A lysine- and arginine-rich protein surface poses a chemical problem for a binder: its side chains offer both charges to pair with and hydrocarbon stems to cover, and burying any charge costs the water around it. The target here is a type II toxin-antitoxin system HicA family toxin from Methanosarcinaceae, and the binder is a 120-residue nanobody.

Target sequence: MRYKCREIEHALKKKGFVEIRSHNHKKFYFQNRSGRFPIKTITSHSNPEYSGILLSQLIHQLHLSPEQFHDLIQCPLSKEKLEEIYVSKFSK

Starting nanobody: QVQLQESGGGLVQAGGSLRLSCAASGSLSNVEQMGWYRQAPGKQRELVAAILSNGREFYANSVKGRFTISRDNAANTVYLQMNSLKPEDTAVYYCNVDIFDDDDPNDNYWGQGTQVTVSS

Backbone model:
Amino acid sequence: MRYKCREIEHALKKKGFVEIRSHNHKKFYFQNRSGRFPIKTITSHSNPEYSGILLSQLIHQLHLSPEQFHDLIQCPLSKEKLEEIYVSKFSK
Amino acid sequence: QVQLQESGGGLVQAGGSLRLSCAASGSLSNVEQMGWYRQAPGKQRELVAAILSNGREFYANSVKGRFTISRDNAANTVYLQMNSLKPEDTAVYYCNVDIFDDDDPNDNYWGQGTQVTVSS
């Protein structure tokens, strides 16, 4: 699988991630109405496309399966469903 | 600009307990999150527990009810109390500090890791 950096960033923002621009990269944190989750990833425009090991590392940082990540990019995975996945993986 | 020192790892029998500590020093003005990750041989590093600046605590499903994260703000130290340890908890445990600072080129800091080994 291969995805453009801009595709990934757009999908993350659409699905509940907040973008924070840093000196050399962008950071993305997931949050809901209750606040921020400890789920984060980093993208760099020096990587215009993600595939192979780089993509696998990014998907792992998002705590998703490759299939869930594909659905996040292609839109069937809603913001609400993503939140359900994260709440089920992490709780107080 | 931030240095992290982990301690408390070691060898323990299944069912036992360990307490990990991570002391942070350096430029700590905007800490947003402190936490623990672990990496077992041949596996990817995974989040174990985190405590956010607002005091919210998060735990991986595999450690719920067994591990407790806590923070001493005066000492800039985060702790992981690990109870009812299982062989599956065997890993190198890493302290992580995330600083919210748009001007800092390094805003995510890691310790060197401490080995935890749980024998059956």

Every structure and outcome below comes from computation, with nothing measured at the bench. Numbering runs sequentially along each chain, without an antibody scheme. Each variant is built on and compared with the running best, initially the starting nanobody.

## Variant 1: D102E

D102E, in CDR3, is predicted to be tolerated. The aspartate only grazes target residues I20 to H23, and the longer glutamate remains similarly peripheral. The running best is unchanged.

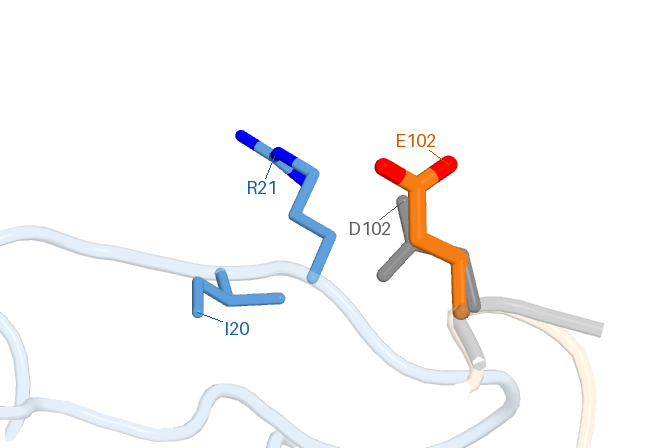
D102E near target I20 and R21, with the old side chain gray, the new one orange and target residues blue. Here and below, any dashes link polar atoms that lie close in one sampled model; the discussion ignores those that don't recur across predictions.

## Variant 2: F100L/D102E

Pairing F100L with D102E is also predicted to be tolerated, and is not kept. Leucine preserves the phenylalanine's packing on target I20 and reaches target Y29, suggesting that this CDR3 contact does not require a ring.

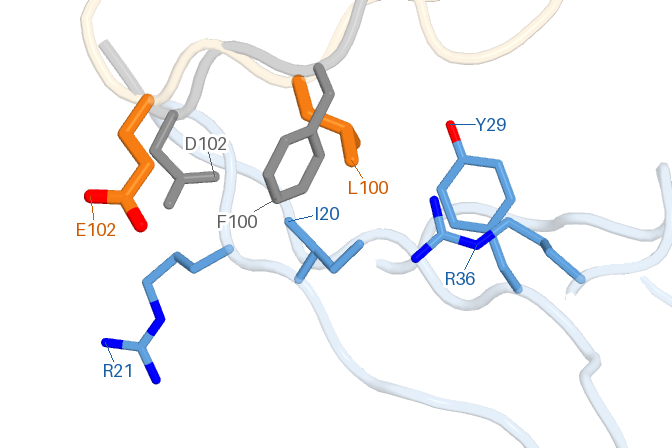
F100L/D102E with target I20, R21, Y29 and R36.

## Variant 3: R56K/Y59H

The CDR2 swaps R56K/Y59H are predicted to be neutral and are left behind. Lysine keeps the arginine's hydrogen bond to the backbone of target S34. Histidine loses the tyrosine's packing on target K92 but retains the bond to target S91, which runs between backbones and needs no particular side chain.

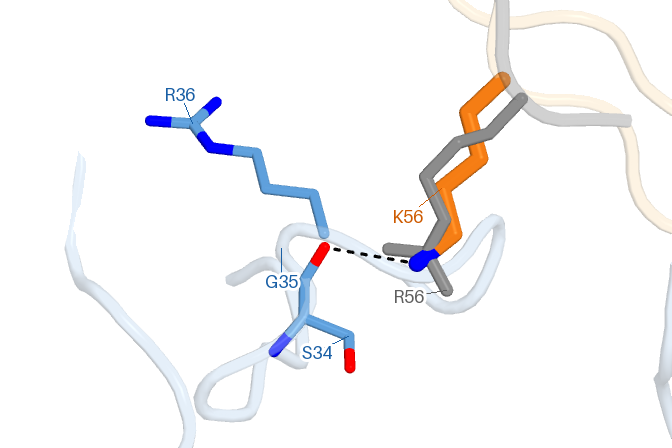
R56K beside target S34, G35 and R36.

## Variant 4: Q33M/F58V

Q33M/F58V is predicted to be severely damaging and is discarded. Binder Q33, in CDR1, hydrogen-bonds to target R36 and rests on P38, while binder F58, in CDR2, covers target F37 and P38. With both replaced, no reliable binding arrangement emerges, and either swap could be responsible.

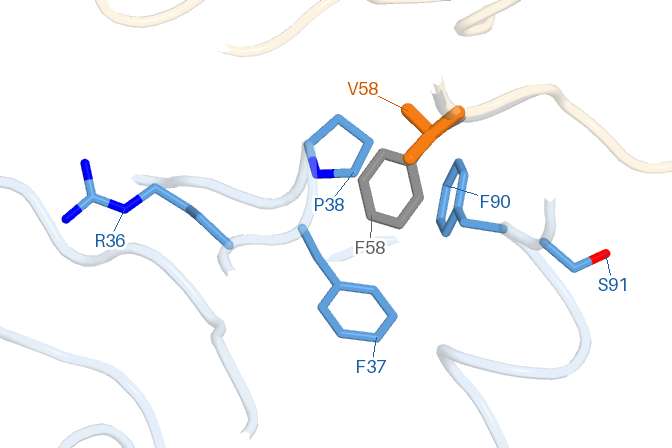
F58V with target R36, F37, P38, F90 and S91.

## Variant 5: F58I

F58I alone is predicted to be severely damaging, so phenylalanine stays. The complex can no longer be placed with confidence. Isoleucine is hydrophobic too, so the target's F37 and P38 probably favor the broad, flat face of a ring.

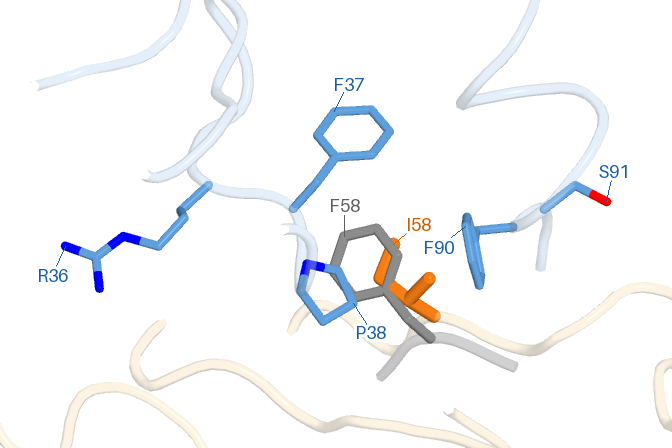
F58I with target R36, F37, P38, F90 and S91.

## Variant 6: Q33N

Severe damage is predicted for Q33N, which is dropped. No dependable pose remains to inspect, but an amide held on a shorter arm may be unable to reach target R36 while resting on P38.

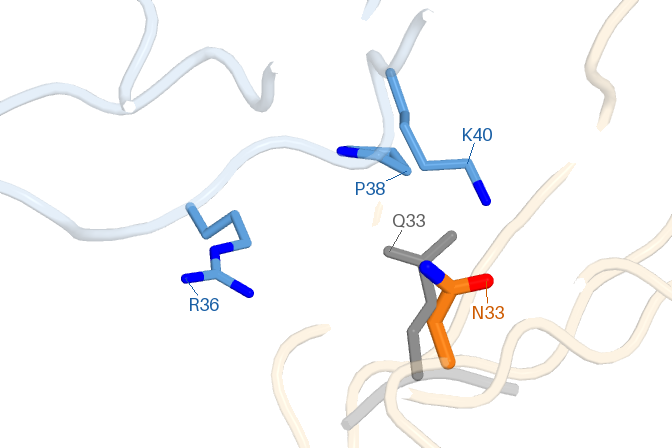
Q33N with target R36, P38 and K40.

## Variant 7: R56E/P105D/N108W

R56E/P105D/N108W is predicted to be advantageous and becomes the running best. Binder R56 sat near the like charge of target K92, whereas glutamate forms a salt bridge with it. In CDR3, position 105 exchanges packing on target H23 for a hydrogen bond to N24. Position 108 gives up a hydrogen bond to target K40 and lays an indole across K40, I42 and Q61. Binder D98 loses its salt bridge to target K27. Charge pairing and added burial are both plausible causes, but the swaps cannot be credited separately.

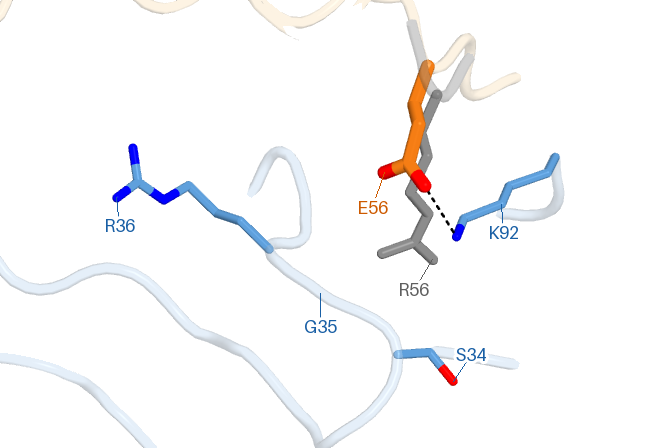
R56E with target S34, G35, R36 and K92.

## Variant 8: E32Y/I99L/D101Y

E32Y/I99L/D101Y is predicted to be damaging and is not retained. In CDR1, Y32 trades a salt bridge with target R36 for packing on Y29 and R36 and a hydrogen bond to the F37 backbone. In CDR3, L99 stays marginal and Y101 reaches target I20, while binder F100 leaves target Y29. Removing two acids opposite a basic surface may outweigh the new packing.

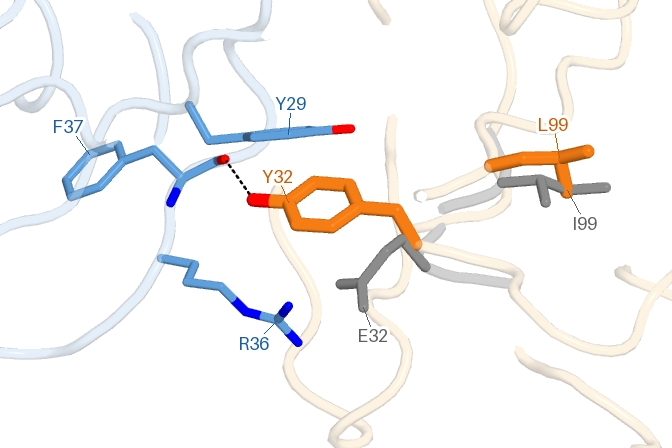
E32Y/I99L with target Y29, R36 and F37.

## Variant 9: E56G/F58N/W108N

For E56G/F58N/W108N the prediction is severely damaging, and the running best stands. The swaps remove the acid paired with target K92, the ring on target F37 and P38, and the indole over target I42. No trustworthy pose survives, and the contribution of each loss is unresolved.

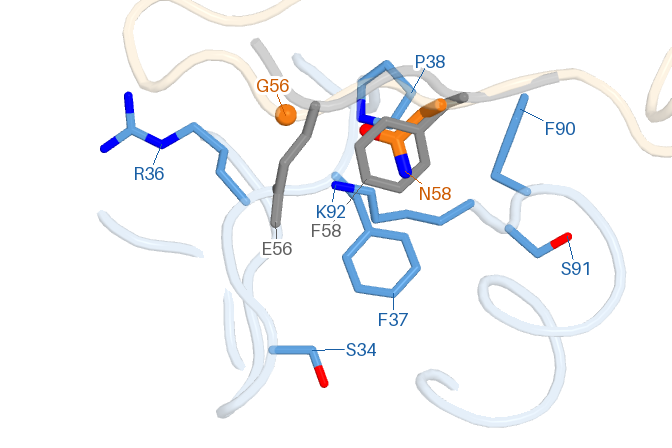
F58N/E56G with target S34, R36, F37, P38 and K92.

## Variant 10: A50L

A50L, in CDR2, is predicted to be severely damaging and is set aside. The alanine methyl lies against target P38, and with leucine the docking becomes uncertain. There is probably no room for a larger side chain.

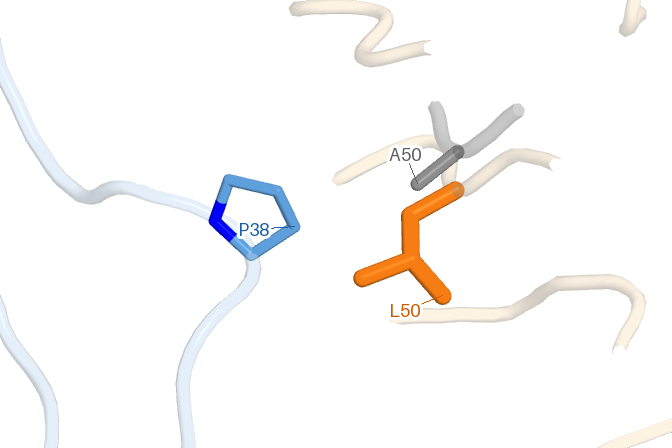
A50L beside target P38.

## Variant 11: F58I/F100W

F58I/F100W is predicted to be damaging and is not adopted. This time a pose persists: I58 keeps target P38 and K92 but loses F37. W100 retains target I20 and Y29, adding a hydrogen bond to the latter, but leaves K27. Binder D107 also loses target H25 and I42. The result fits a preference for phenylalanine at 58, although tryptophan may contribute.

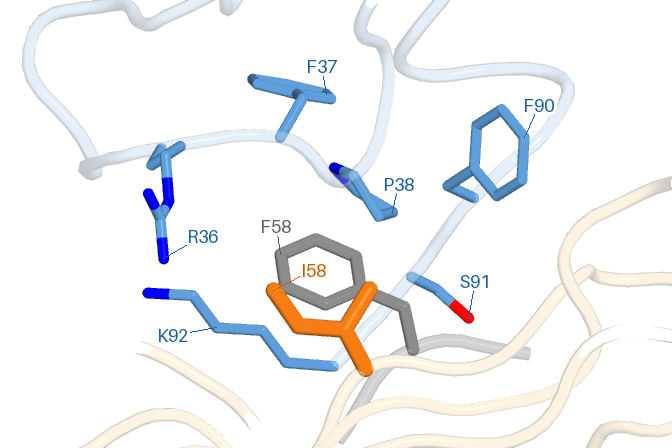
F58I with target F37, P38, F90 and K92.

## Variant 12: I99T

I99T is predicted to be tolerated, leaving the running best in place. Isoleucine scarcely meets target K27, and the threonine hydrogen-bonds to it through its own backbone, so this CDR3 side chain appears to matter little.

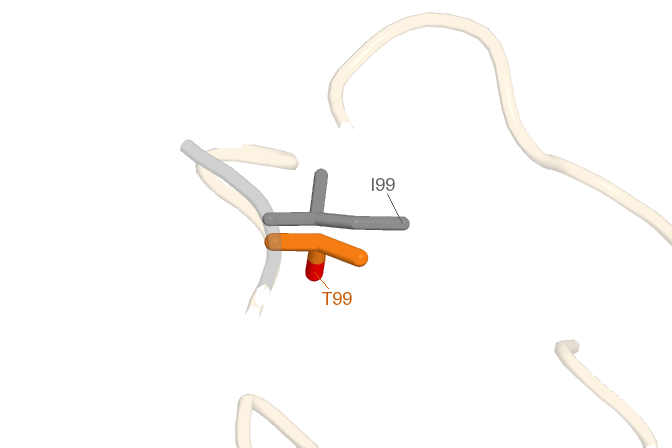
I99T, with no target residue near enough to draw.

## Variant 13: D105S

The prediction for D105S is neutral, and aspartate stays. Serine loses the hydrogen bond to target N24 and finds no lasting partner. That bond seems dispensable, perhaps because water readily replaces it.

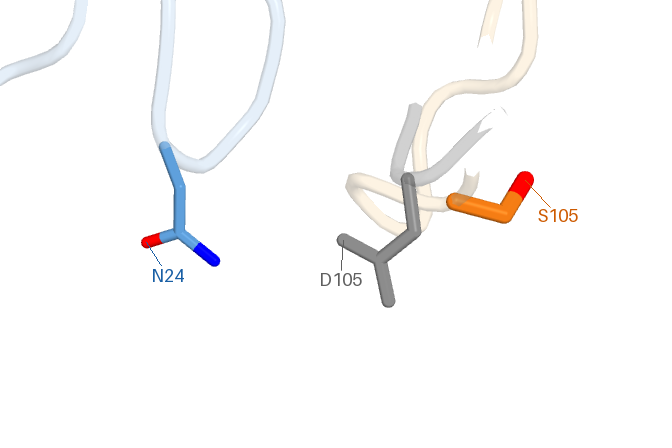
D105S beside target N24.

## Variant 14: L52F/F100L/D105N

L52F/F100L/D105N is predicted to be damaging and goes no further. In CDR2, F52 adds target F37 to the leucine's contacts with R36 and P38, but binder Q33 and A50 both lose P38. L100 leaves target K27, and N105 leaves target N24. Since earlier changes at 100 and 105 were tolerated, crowding around the proline is a reasonable, unproven explanation.

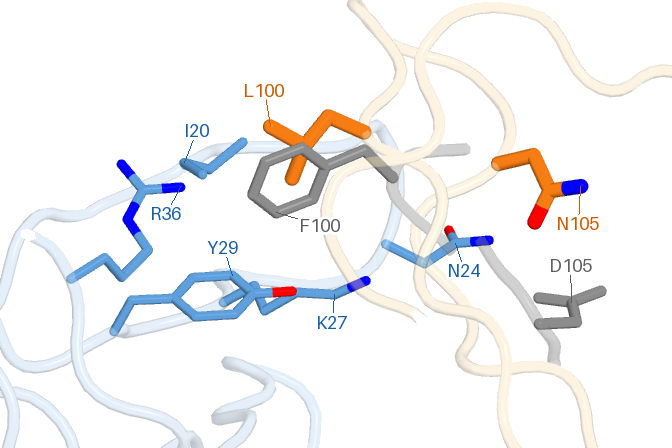
F100L/D105N with target I20, N24, K27 and Y29.

## Variant 15: E57T/D102E

E57T/D102E is predicted to be advantageous and is carried forward. Position 57, in CDR2, only brushes target S91 and K92 before and after, and position 102 remains peripheral. Elsewhere, binder D105 gains hydrogen bonds to target S22 and the H23 backbone, and binder N61 packs on target K89, while binder E32 and D107 lose salt bridges. The swapped residues' own contacts do not explain the gain.

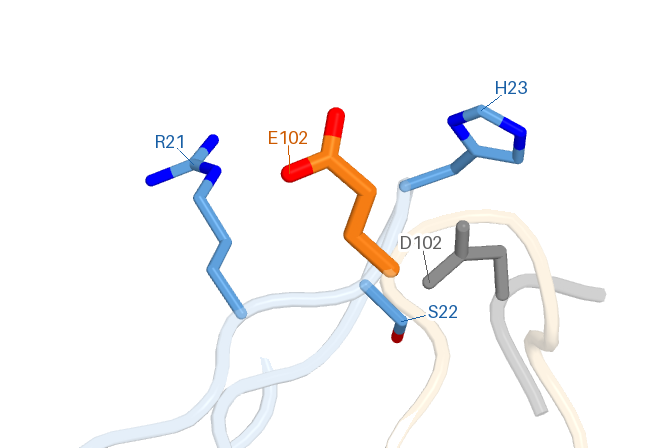
D102E beside target R21, S22 and H23.

## Variant 16: E102D/W108N

E102D/W108N is predicted to be damaging, so both reversions are rejected. D102 loses its faint contact with target R21 to H23, and N108 merely skims target K40, where tryptophan covered K40 and Q61. Binder E32 and D98 regain salt bridges without rescuing the variant. Lost indole packing is the likelier cause, though it is not isolated.

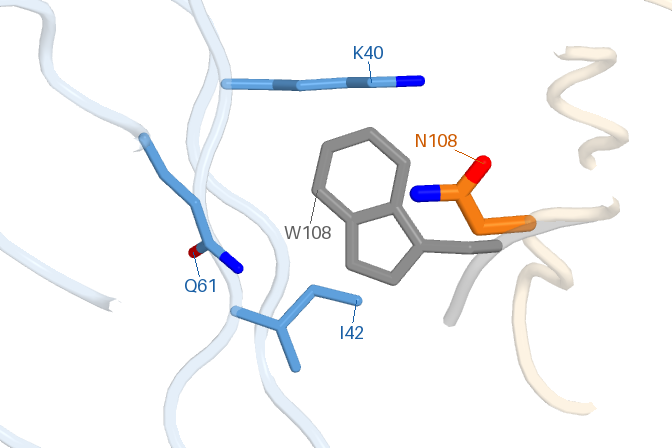
W108N with target K40, I42 and Q61.

## Variant 17: D98Q

D98Q, in CDR3, is predicted to be strongly advantageous and becomes the running best. The aspartate packed on target Y29 and formed a salt bridge with K40, yet glutamine hardly contacts K40. Instead, binder E32 takes up the K40 salt bridge and both packs on and hydrogen-bonds to target Y29. Neutralizing position 98 may let a better-placed acid serve the lysine, outweighing losses such as binder Q44's hydrogen bond to target H60.

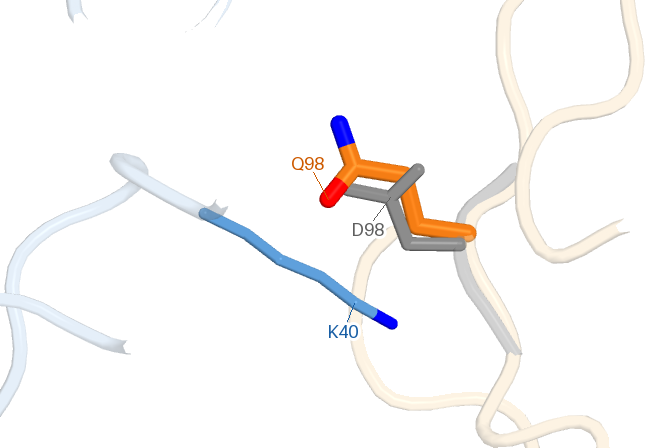
D98Q near target K40, with the old binder laid onto the new pose.

## Variant 18: W108D

W108D is predicted to be severely damaging, and tryptophan is retained. Aspartate gains a salt bridge with target K40 but gives up the packing on K40, I42 and Q61. Binder L52 and F58 also lose target P38 and F90, respectively. This patch appears to reward broad cover more than another charge pair.

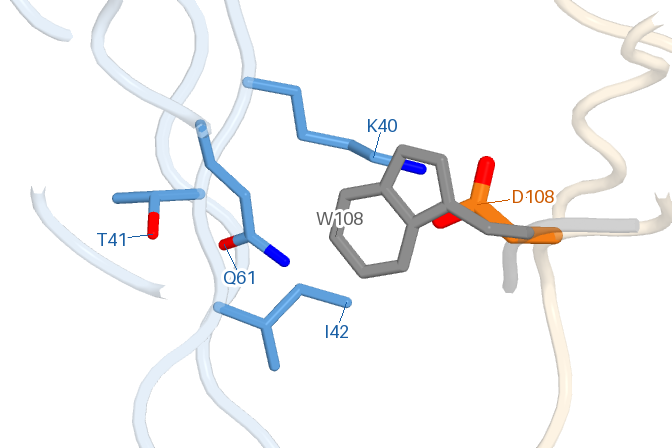
W108D with target K40, T41, I42 and Q61.

## Variant 19: D103S

D103S is predicted to be tolerated and is not incorporated. Neither side chain at this CDR3 position makes a persistent contact with the target.

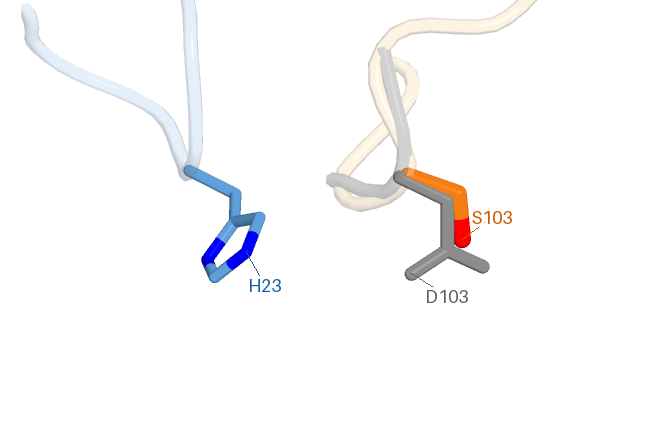
D103S near target H23.

## What the target wants

The best design overall is variant 17, carrying R56E/E57T/D98Q/D102E/P105D/N108W. It is predicted to be far better than the start, with a confidently modelled interface.

Final nanobody: QVQLQESGGGLVQAGGSLRLSCAASGSLSNVEQMGWYRQAPGKQRELVAAILSNGETFYANSVKGRFTISRDNAANTVYLQMNSLKPEDTAVYYCNVQIFDEDDDNDWYWGQGTQVTVSS

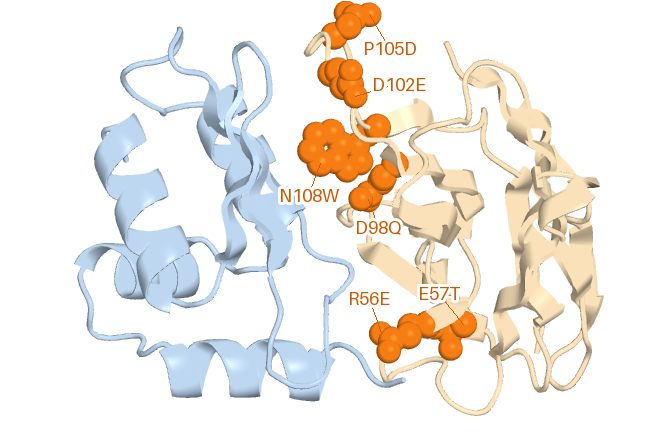
The final complex, with the target pale blue, the binder pale orange and side chains that differ from the start as orange spheres.

The predictions favor a close fit around target P38, supplied by binder Q33, a small A50, leucines at 47 and 52, and an aromatic F58 that also covers target F37 and F90. They favor a large ring at binder 108 over target K40, I42 and Q61, and a hydrophobic side chain at 100 against target I20.

Acids appear useful where they are well placed: binder E32 at target K40, E56 at K92, D104 at K27 and the S22 to H25 stretch, and D107 at K27 and K40. Most of these were never tested singly, and at binder 98 neutral glutamine is preferred. Backbone hydrogen bonds from binder 45, 59 and 61 secure target H60, S91 and K89, while the side chains at binder 99, 103 and 105 seem permissive.

The predictions argue against shortening binder Q33, enlarging A50, removing the ring at 58, or trading the indole at 108 for a salt bridge.